# Side-chain replacements in a minibinder against a DUF5615 domain-containing protein

The binder covers a surface of a Hyphomicrobiales DUF5615 domain-containing protein where helices and loops present arginines, prolines and tryptophans.

Target sequence: MMRVMLDEGVPRHLAQALTTFSLHASAFPNTWKGIRNGLLLARVQAEGYDVLLTNDKSIGRQQNMLGRMIAVVAVPTNWRPLLMPRAADIAATIRLAKPGDHISIALNGSRRIDNRPVGGTTLPPIAPFQVWAP

Starting binder, 78 residues: MSQAQVLKRMKKMNPEEARAFLKKLIKNYKLEIGLLKEDVAEAESDSDRAKYSSELRSAKRMLAFVRRLLRENFGETQ

A model of the two together, with the target as the first chain:
């Protein structure tokens, strides 16, 4: 069963929601507040997690994911009304992650593995996260 | 989303789209307020409780603002 650490910016209610989809999801520990992104990835790996779920799309672009035993999955928003109803799609995306991957989910529902040479790898899209379109 | 961003988006919409947008925002801020009340009640530290309380106040302000826009622009309440 994959172990998922939620980054500080991700709503904590999502941890329980993801657990209903056969993931061991943990809310960001108070004792980890202030850890810089490079040290955060090392800490997540050292604590035995498989995935960091974050709303900061820059983590995977700024950090070398090559050789790491964890993946990063980036959600397009931290706004609870957009994110919380999508726990199933987020969980499915997490299950696609392999060690060293950085996967991003866009507001329009497109998904890609961003840490590949030019162009990246595109994944099948999910429904858009847009709340303000009819 | 800020109040200014709400107004900016409305200007790009026809009246029916704007009405639907405001109604959807009201529903979403009500959901966010509900979840934030749980966060406040369950907070493990005073620091977390203060953070969630501040977010709760901001969400309530946004709900009030969006309700006012719906009323002022479309004569509706929600």
């Amino acid at each position: 069963m994959m172990r998922v650490m939620l980054d500080e910016g991700v709503p904590r209610h999502l941890a329980q929601a993801l657990t209903t989809f056969s993931l061991h999801a943990s809310a960001f520990p108070n004792t980890w507040k202030g850890i810089r992104n490079g040290l955060l990835l090392a800490r997540v790996q050292a604590e035995g997690y498989d995935v960091l779920l974050t709303n900061d799309k820059s983590i995977g672009r700024q950090q070398n994911m090559l050789g790491r035993m964890i993946a990063v999955v980036a959600v397009p928003t931290n706004w609870r009304p957009l994110l919380m109803p999508r726990a199933a799609d987020i969980a499915a995306t997490i299950r696609l992650a392999k060690p060293g991957d950085h996967i991003s989910i866009a507001l329009n529902g497109s998904r890609r593995i961003d840490n590949r040479p030019v162009g990246g790898t595109t994944l099948p899209p999910i429904a858009p996260f847009q709340v303000w379109a009819p | 989303m800020s109040q200014a961003q709400v107004l900016k988006r409305m200007k790009k919409m026809n009246p029916e789209e704007a009405r639907a947008f405001l109604k959807k925002l009201i529903k979403n801020y009500k959901l966010e307020i509900g979840l934030l009340k749980e966060d406040v009640a369950e907070a493990e530290s005073d620091s977390d409780r203060a953070k969630y309380s501040s977010e709760l106040r901001s969400a309530k302000r946004m709900l009030a603002f969006v309700r006012r826009l719906l009323r002022e622009n479309f004569g509706e309440t929600q």

The binder's second helix runs from target Val131 and Trp132, past Trp79, Arg80 and Pro81, to Arg12 and His13. Nothing here is measured; all structures and effects on binding are model predictions. Each variant is made from, and compared with, the best design so far, called the reference.

Variant 1. D39A is predicted to bind far more loosely than the reference. Binder Asp39, on the second helix, forms salt bridges with target Arg12 and Arg80. Alanine cannot pair with either, which may be why the model finds no reliable placement for the binder.

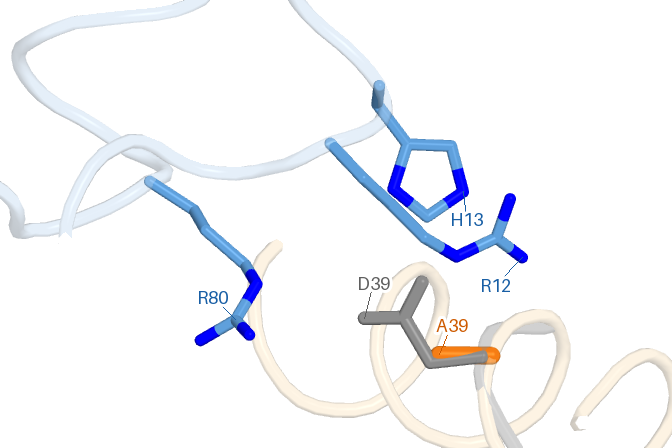
D39A on the earlier design's pose, with the old side chain gray, the new one orange, and target Arg12, His13 and Arg80 blue. Here and below, any dashes link polar atoms that lie close in one sampled model; the text counts only contacts that most of the models share.

Variant 2. Relative to the reference, E32R seems to strongly disfavor the modelled complex. Binder Glu32 lies against target Trp79 and Pro81, hydrogen-bonds to the tryptophan and pairs with Arg80. Arginine leaves the binding arrangement uncertain, plausibly because it brings extra length and positive charge beside target Arg80.

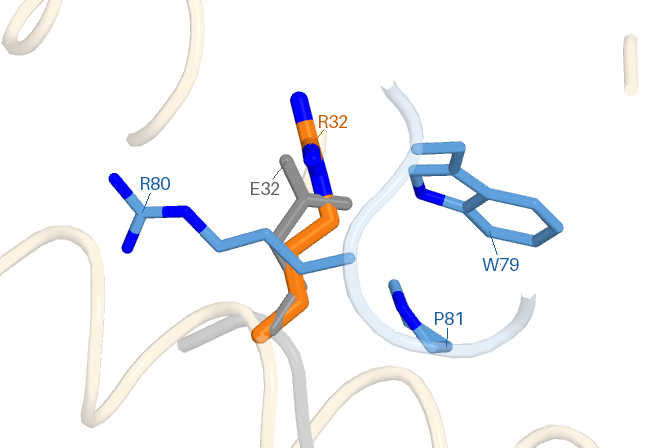
E32R with target Trp79, Arg80 and Pro81.

Variant 3. For E42W, computed binding is about level with the reference. Binder Glu42 forms a salt bridge with target Arg12, whereas tryptophan finds no lasting partner. Binder Asp39 also loses its bridge to that arginine, suggesting that pairing with it is dispensable. The reference stays.

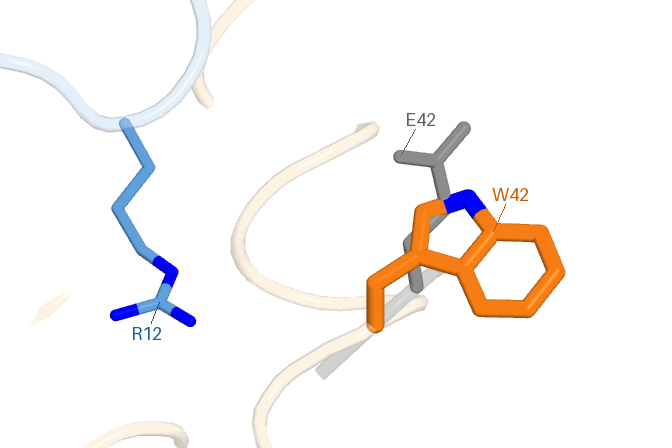
E42W with target Arg12.

Variant 4. The expected effect of K24I is much weaker binding. Binder Lys24, on the second helix, rests on target Val131; isoleucine touches Gln130 and Trp132 instead. Losses elsewhere hint at a shifted interface: binder Glu32 loses its hydrogen bond to target Trp79, binder Leu36 its contact with target Arg80, and binder Asp48 its salt bridge to target Lys33.

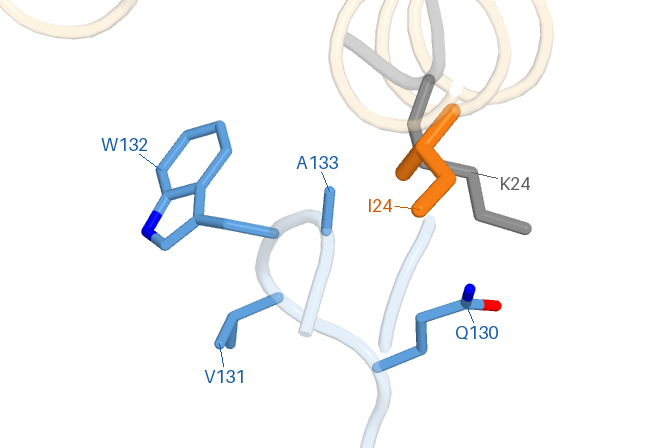
K24I with target Gln130, Val131, Trp132 and Ala133.

Variant 5. F21M with L35Y is predicted to bind more tightly than the reference. Binder Met21 keeps the phenylalanine's contact with target Trp132, which binder Met13 now joins. Binder Leu35 touches target His13 and Arg80, while the broader tyrosine covers Arg80, Pro81 and Met84. This packing may outweigh the losses, including hydrogen bonds to target Trp79 and His13, though neither replacement can be credited alone. Both are carried forward.

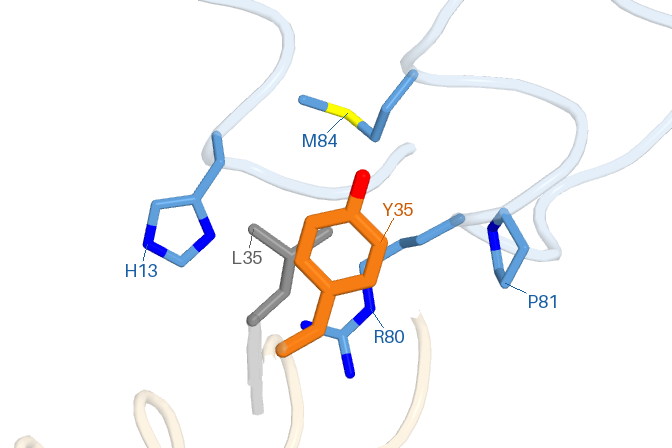
L35Y with target His13, Arg80, Pro81 and Met84.

Variant 6. Relative to the new reference, E32F with L36I is predicted to strongly disfavor association, and no dependable complex emerges. Phenylalanine removes binder Glu32's salt bridge to target Arg80 and adds bulk near Pro81. Binder Leu36 only grazes that arginine, but beta-branched isoleucine suits a helix less well. Either replacement could be responsible.

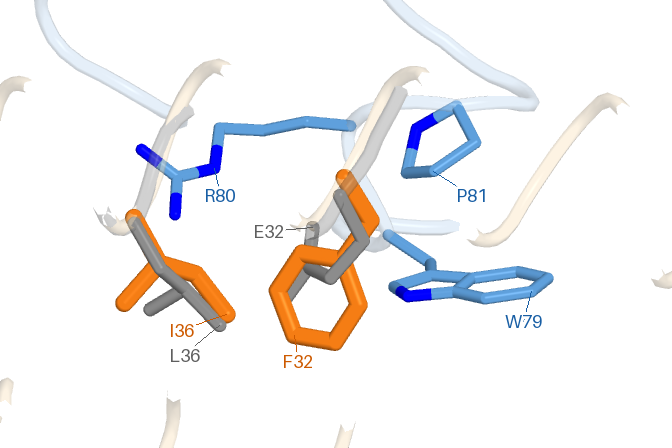
E32F and L36I on the earlier design's pose, with target Trp79, Arg80 and Pro81.

Variant 7. For L25M with L36T, computed binding shows a loss against the reference. Binder position 25 still meets target Trp132 and position 36 still skims target Arg80, but binder Met13 loses the tryptophan. That loss, or threonine's low helix propensity, may contribute.

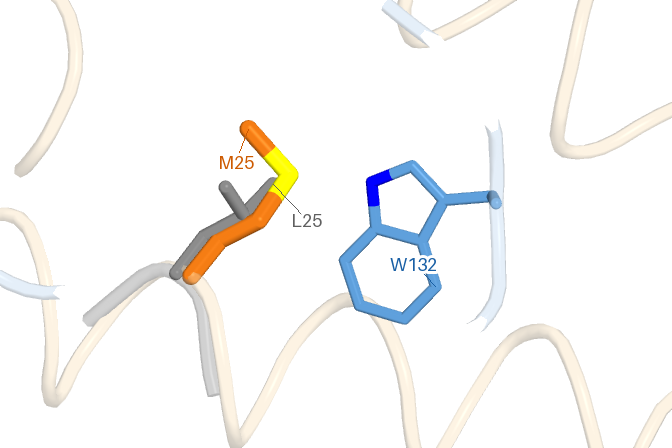
L25M with target Trp132.

Variant 8. The expected effect of E32Q is stronger binding. Binder Gln32 gives up the salt bridge to target Arg80, stays against Pro81 and adds contact with Trp79. A neutral side chain of glutamate's size may suit these rings because it is less costly to shield from water. The replacement is kept.

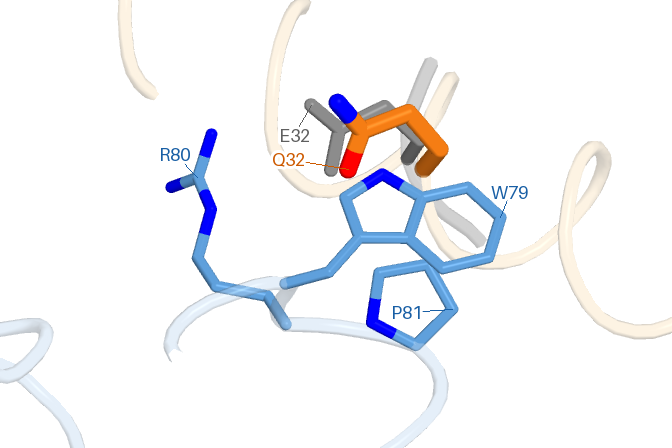
E32Q with target Trp79, Arg80 and Pro81.

Variant 9. L36D is predicted to bind more loosely than the reference. Like leucine, aspartate hardly reaches target Arg80, so no salt bridge forms. Binder Gln32 gains a hydrogen bond to target Trp79, but aspartate's poor fit within a helix may cost more.

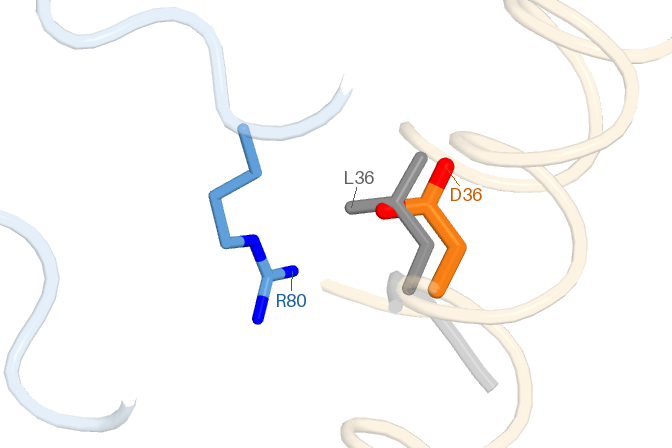
L36D with target Arg80.

Variant 10. Relative to the reference, K24E seems to favor the modelled complex. Binder Lys24 by now leans on target Trp132. Glutamate lies against target Gln130 and Val131 and hydrogen-bonds to Trp132 and the Val131 backbone, suggesting that this loop rewards an acceptor. Binder Met1 gains contact with target Trp132 as binder Leu25 loses it. This variant becomes the reference.

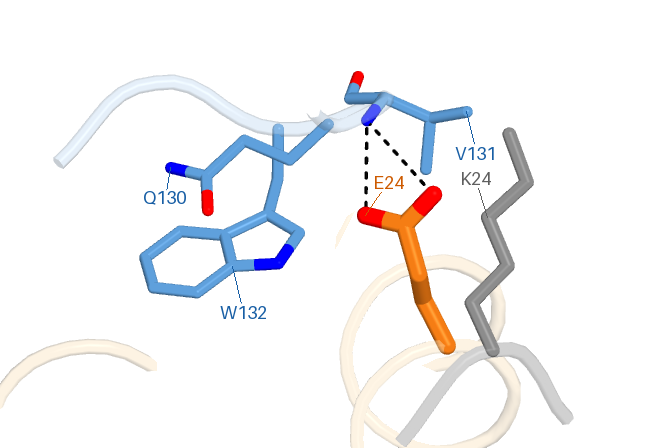
K24E with target Gln130, Val131 and Trp132.

Variant 11. For L31S with L36P, computed binding shows a large loss, with no trustworthy docking arrangement. Serine removes the nonpolar bulk that binder Leu31 sets against target Pro81, and proline probably disrupts the second helix. Their shares of the loss cannot be separated.

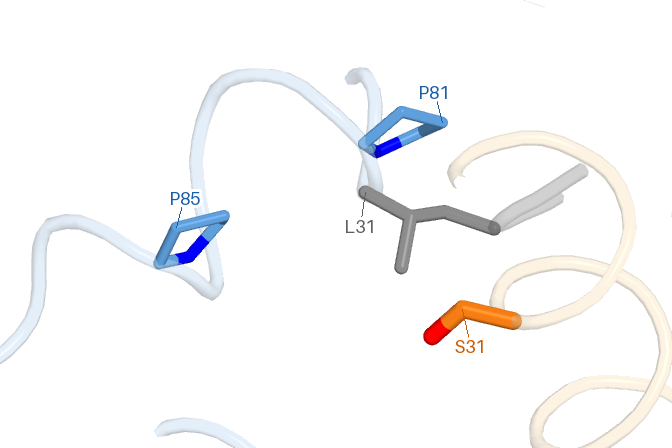
L31S with target Pro81 and Pro85.

Variant 12. With Y29F and L36F, binding is expected to be neither stronger nor weaker. Binder Phe29 meets target Trp79 as tyrosine does, and binder position 36 stays at the fringe of target Arg80. Binder Glu24 loses its hydrogen bond to target Trp132 without evident net cost. Neither replacement is kept.

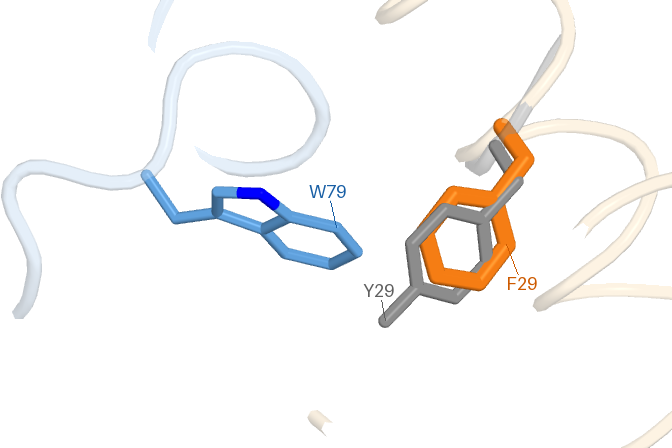
Y29F with target Trp79.

Variant 13. Y29W is predicted to bind about as tightly as the reference, which stays. Binder Trp29 preserves the contact with target Trp79, so this position appears to accept different aromatic rings.

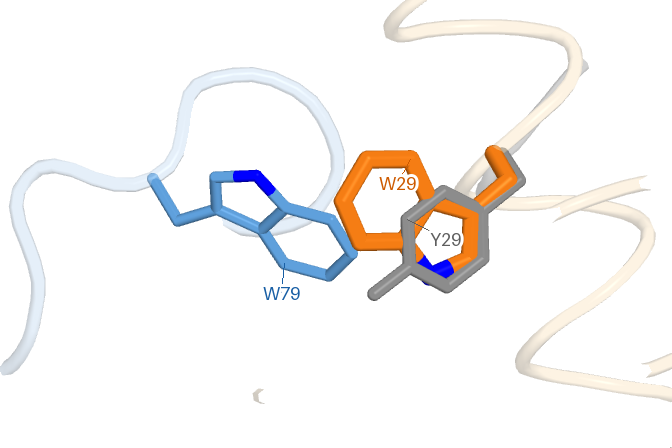
Y29W with target Trp79.

Variant 14. Relative to the reference, E24F seems to disfavor the modelled complex. Binder Phe24 touches target Leu82, Gln130, Val131 and Trp132, and binder Leu25 and Gln32 gain contacts too. The added packing apparently cannot make up for glutamate's hydrogen bonding.

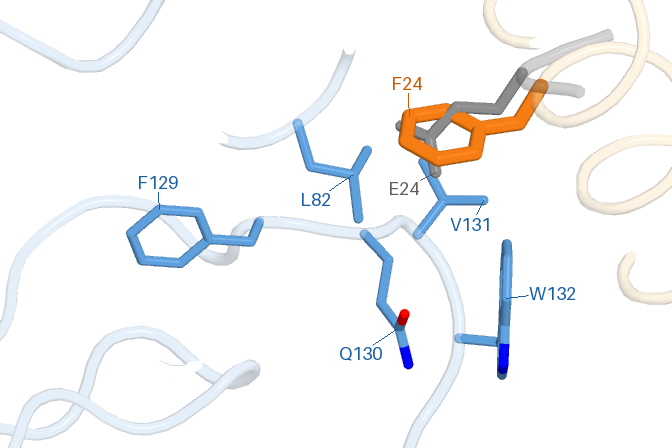
E24F with target Leu82, Phe129, Gln130, Val131 and Trp132.

Variant 15. For D39R, computed binding falls far below the reference, and the binder cannot be placed with confidence. Binder Asp39's salt bridge to target Arg80 presumably gives way to repulsion. Since alanine also fares badly here, the acid itself seems important.

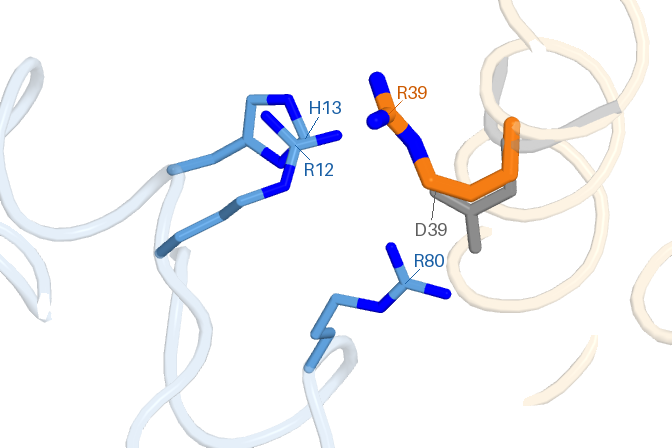
D39R on the earlier design's pose, with target Arg12, His13 and Arg80.

Variant 16. The expected effect of L31F is much weaker binding. Binder Leu31 sits on target Pro81, whereas phenylalanine also reaches Arg80, Met84 and Pro85, and binder Gln32 gains a hydrogen bond to that arginine. However, binder Met1 and Met13 lose target Trp132, and binder Glu24 shifts its packing from target Gln130 to Trp132. The larger ring may lever the binder out of position.

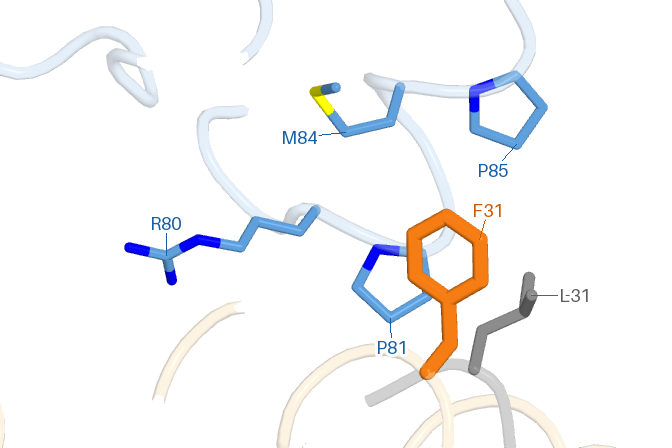
L31F with target Arg80, Pro81, Met84 and Pro85.

Variant 17. M1L with R9H is predicted to be indistinguishable from the reference in binding. At the binder's N-terminus, leucine loses methionine's contact with target Trp132. On the first helix, histidine keeps arginine's contacts with target Trp132 and Pro134, while binder Gln32 picks up target Trp79. Neither replacement is carried forward.

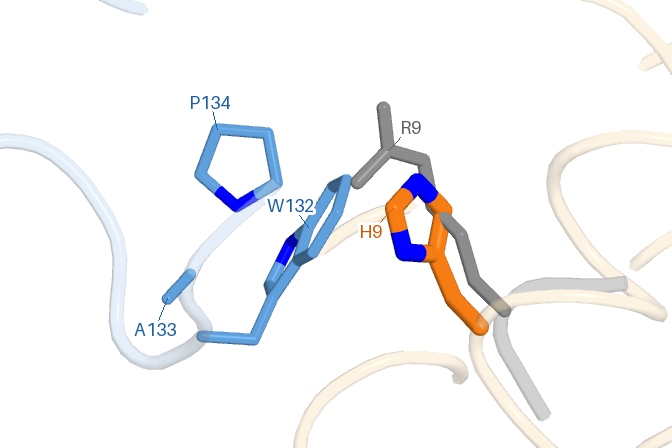
R9H with target Trp132, Ala133 and Pro134.

Variant 18. Relative to the reference, Y35E is predicted to strongly disfavor association, leaving no well-defined complex. Binder Tyr35 spans target Arg80, Pro81 and Met84. Glutamate could complement the arginine's charge, but probably cannot replace a ring over the nonpolar part of this patch.

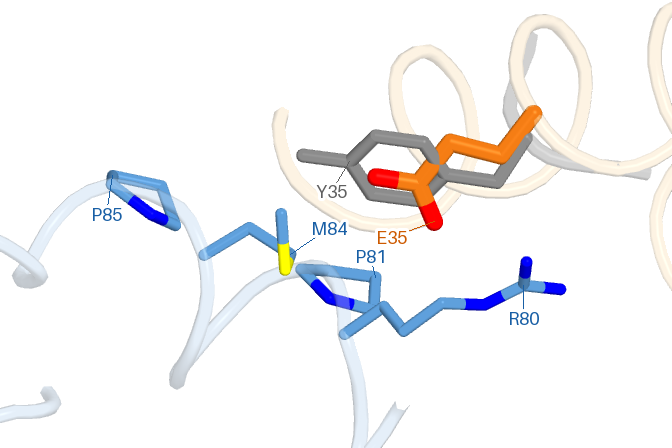
Y35E on the earlier design's pose, with target Arg80, Pro81, Met84 and Pro85.

The best design carries F21M, K24E, E32Q and L35Y. Its interface is modelled with confidence, and it is predicted to bind far better than the start.

Final binder: MSQAQVLKRMKKMNPEEARAMLKELIKNYKLQIGYLKEDVAEAESDSDRAKYSSELRSAKRMLAFVRRLLRENFGETQ

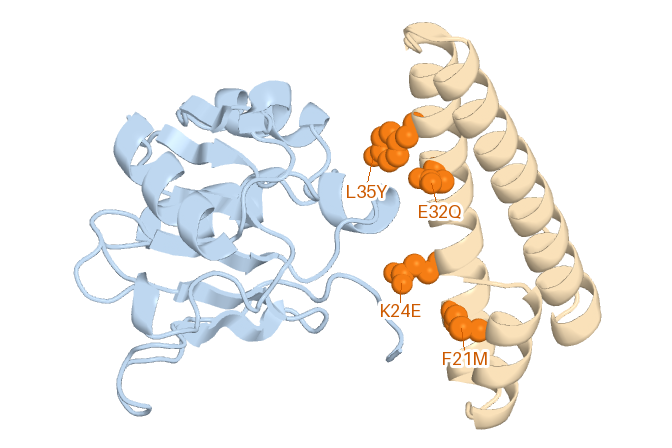
The final complex, with the target pale blue, the binder pale orange and side chains that differ from the start as orange spheres.

The predictions favor an interface carried by the binder's second helix. They prefer an acid at 39 facing target Arg80, leucine at 31 on target Pro81, neutral glutamine at 32 beside that proline, and glutamate at 24 to hydrogen-bond with the target's Val131 backbone. Tyrosine at 35, over target Arg80, Pro81 and Met84, is favored in combination with methionine at 21 against target Trp132. Binder position 29 accepts each aromatic ring tried, and the salt bridge from position 42 appears optional.

On the binder, the predictions argue against removing the acid at 39, or placing arginine at 32, hydrophobic residues at 24, phenylalanine at 31 or glutamate at 35. Poor helix formers at 36 also look unfavorable, though only aspartate is tested alone. At binder positions 24 and 31, suitable chemistry and size appear to matter more than touching additional target residues.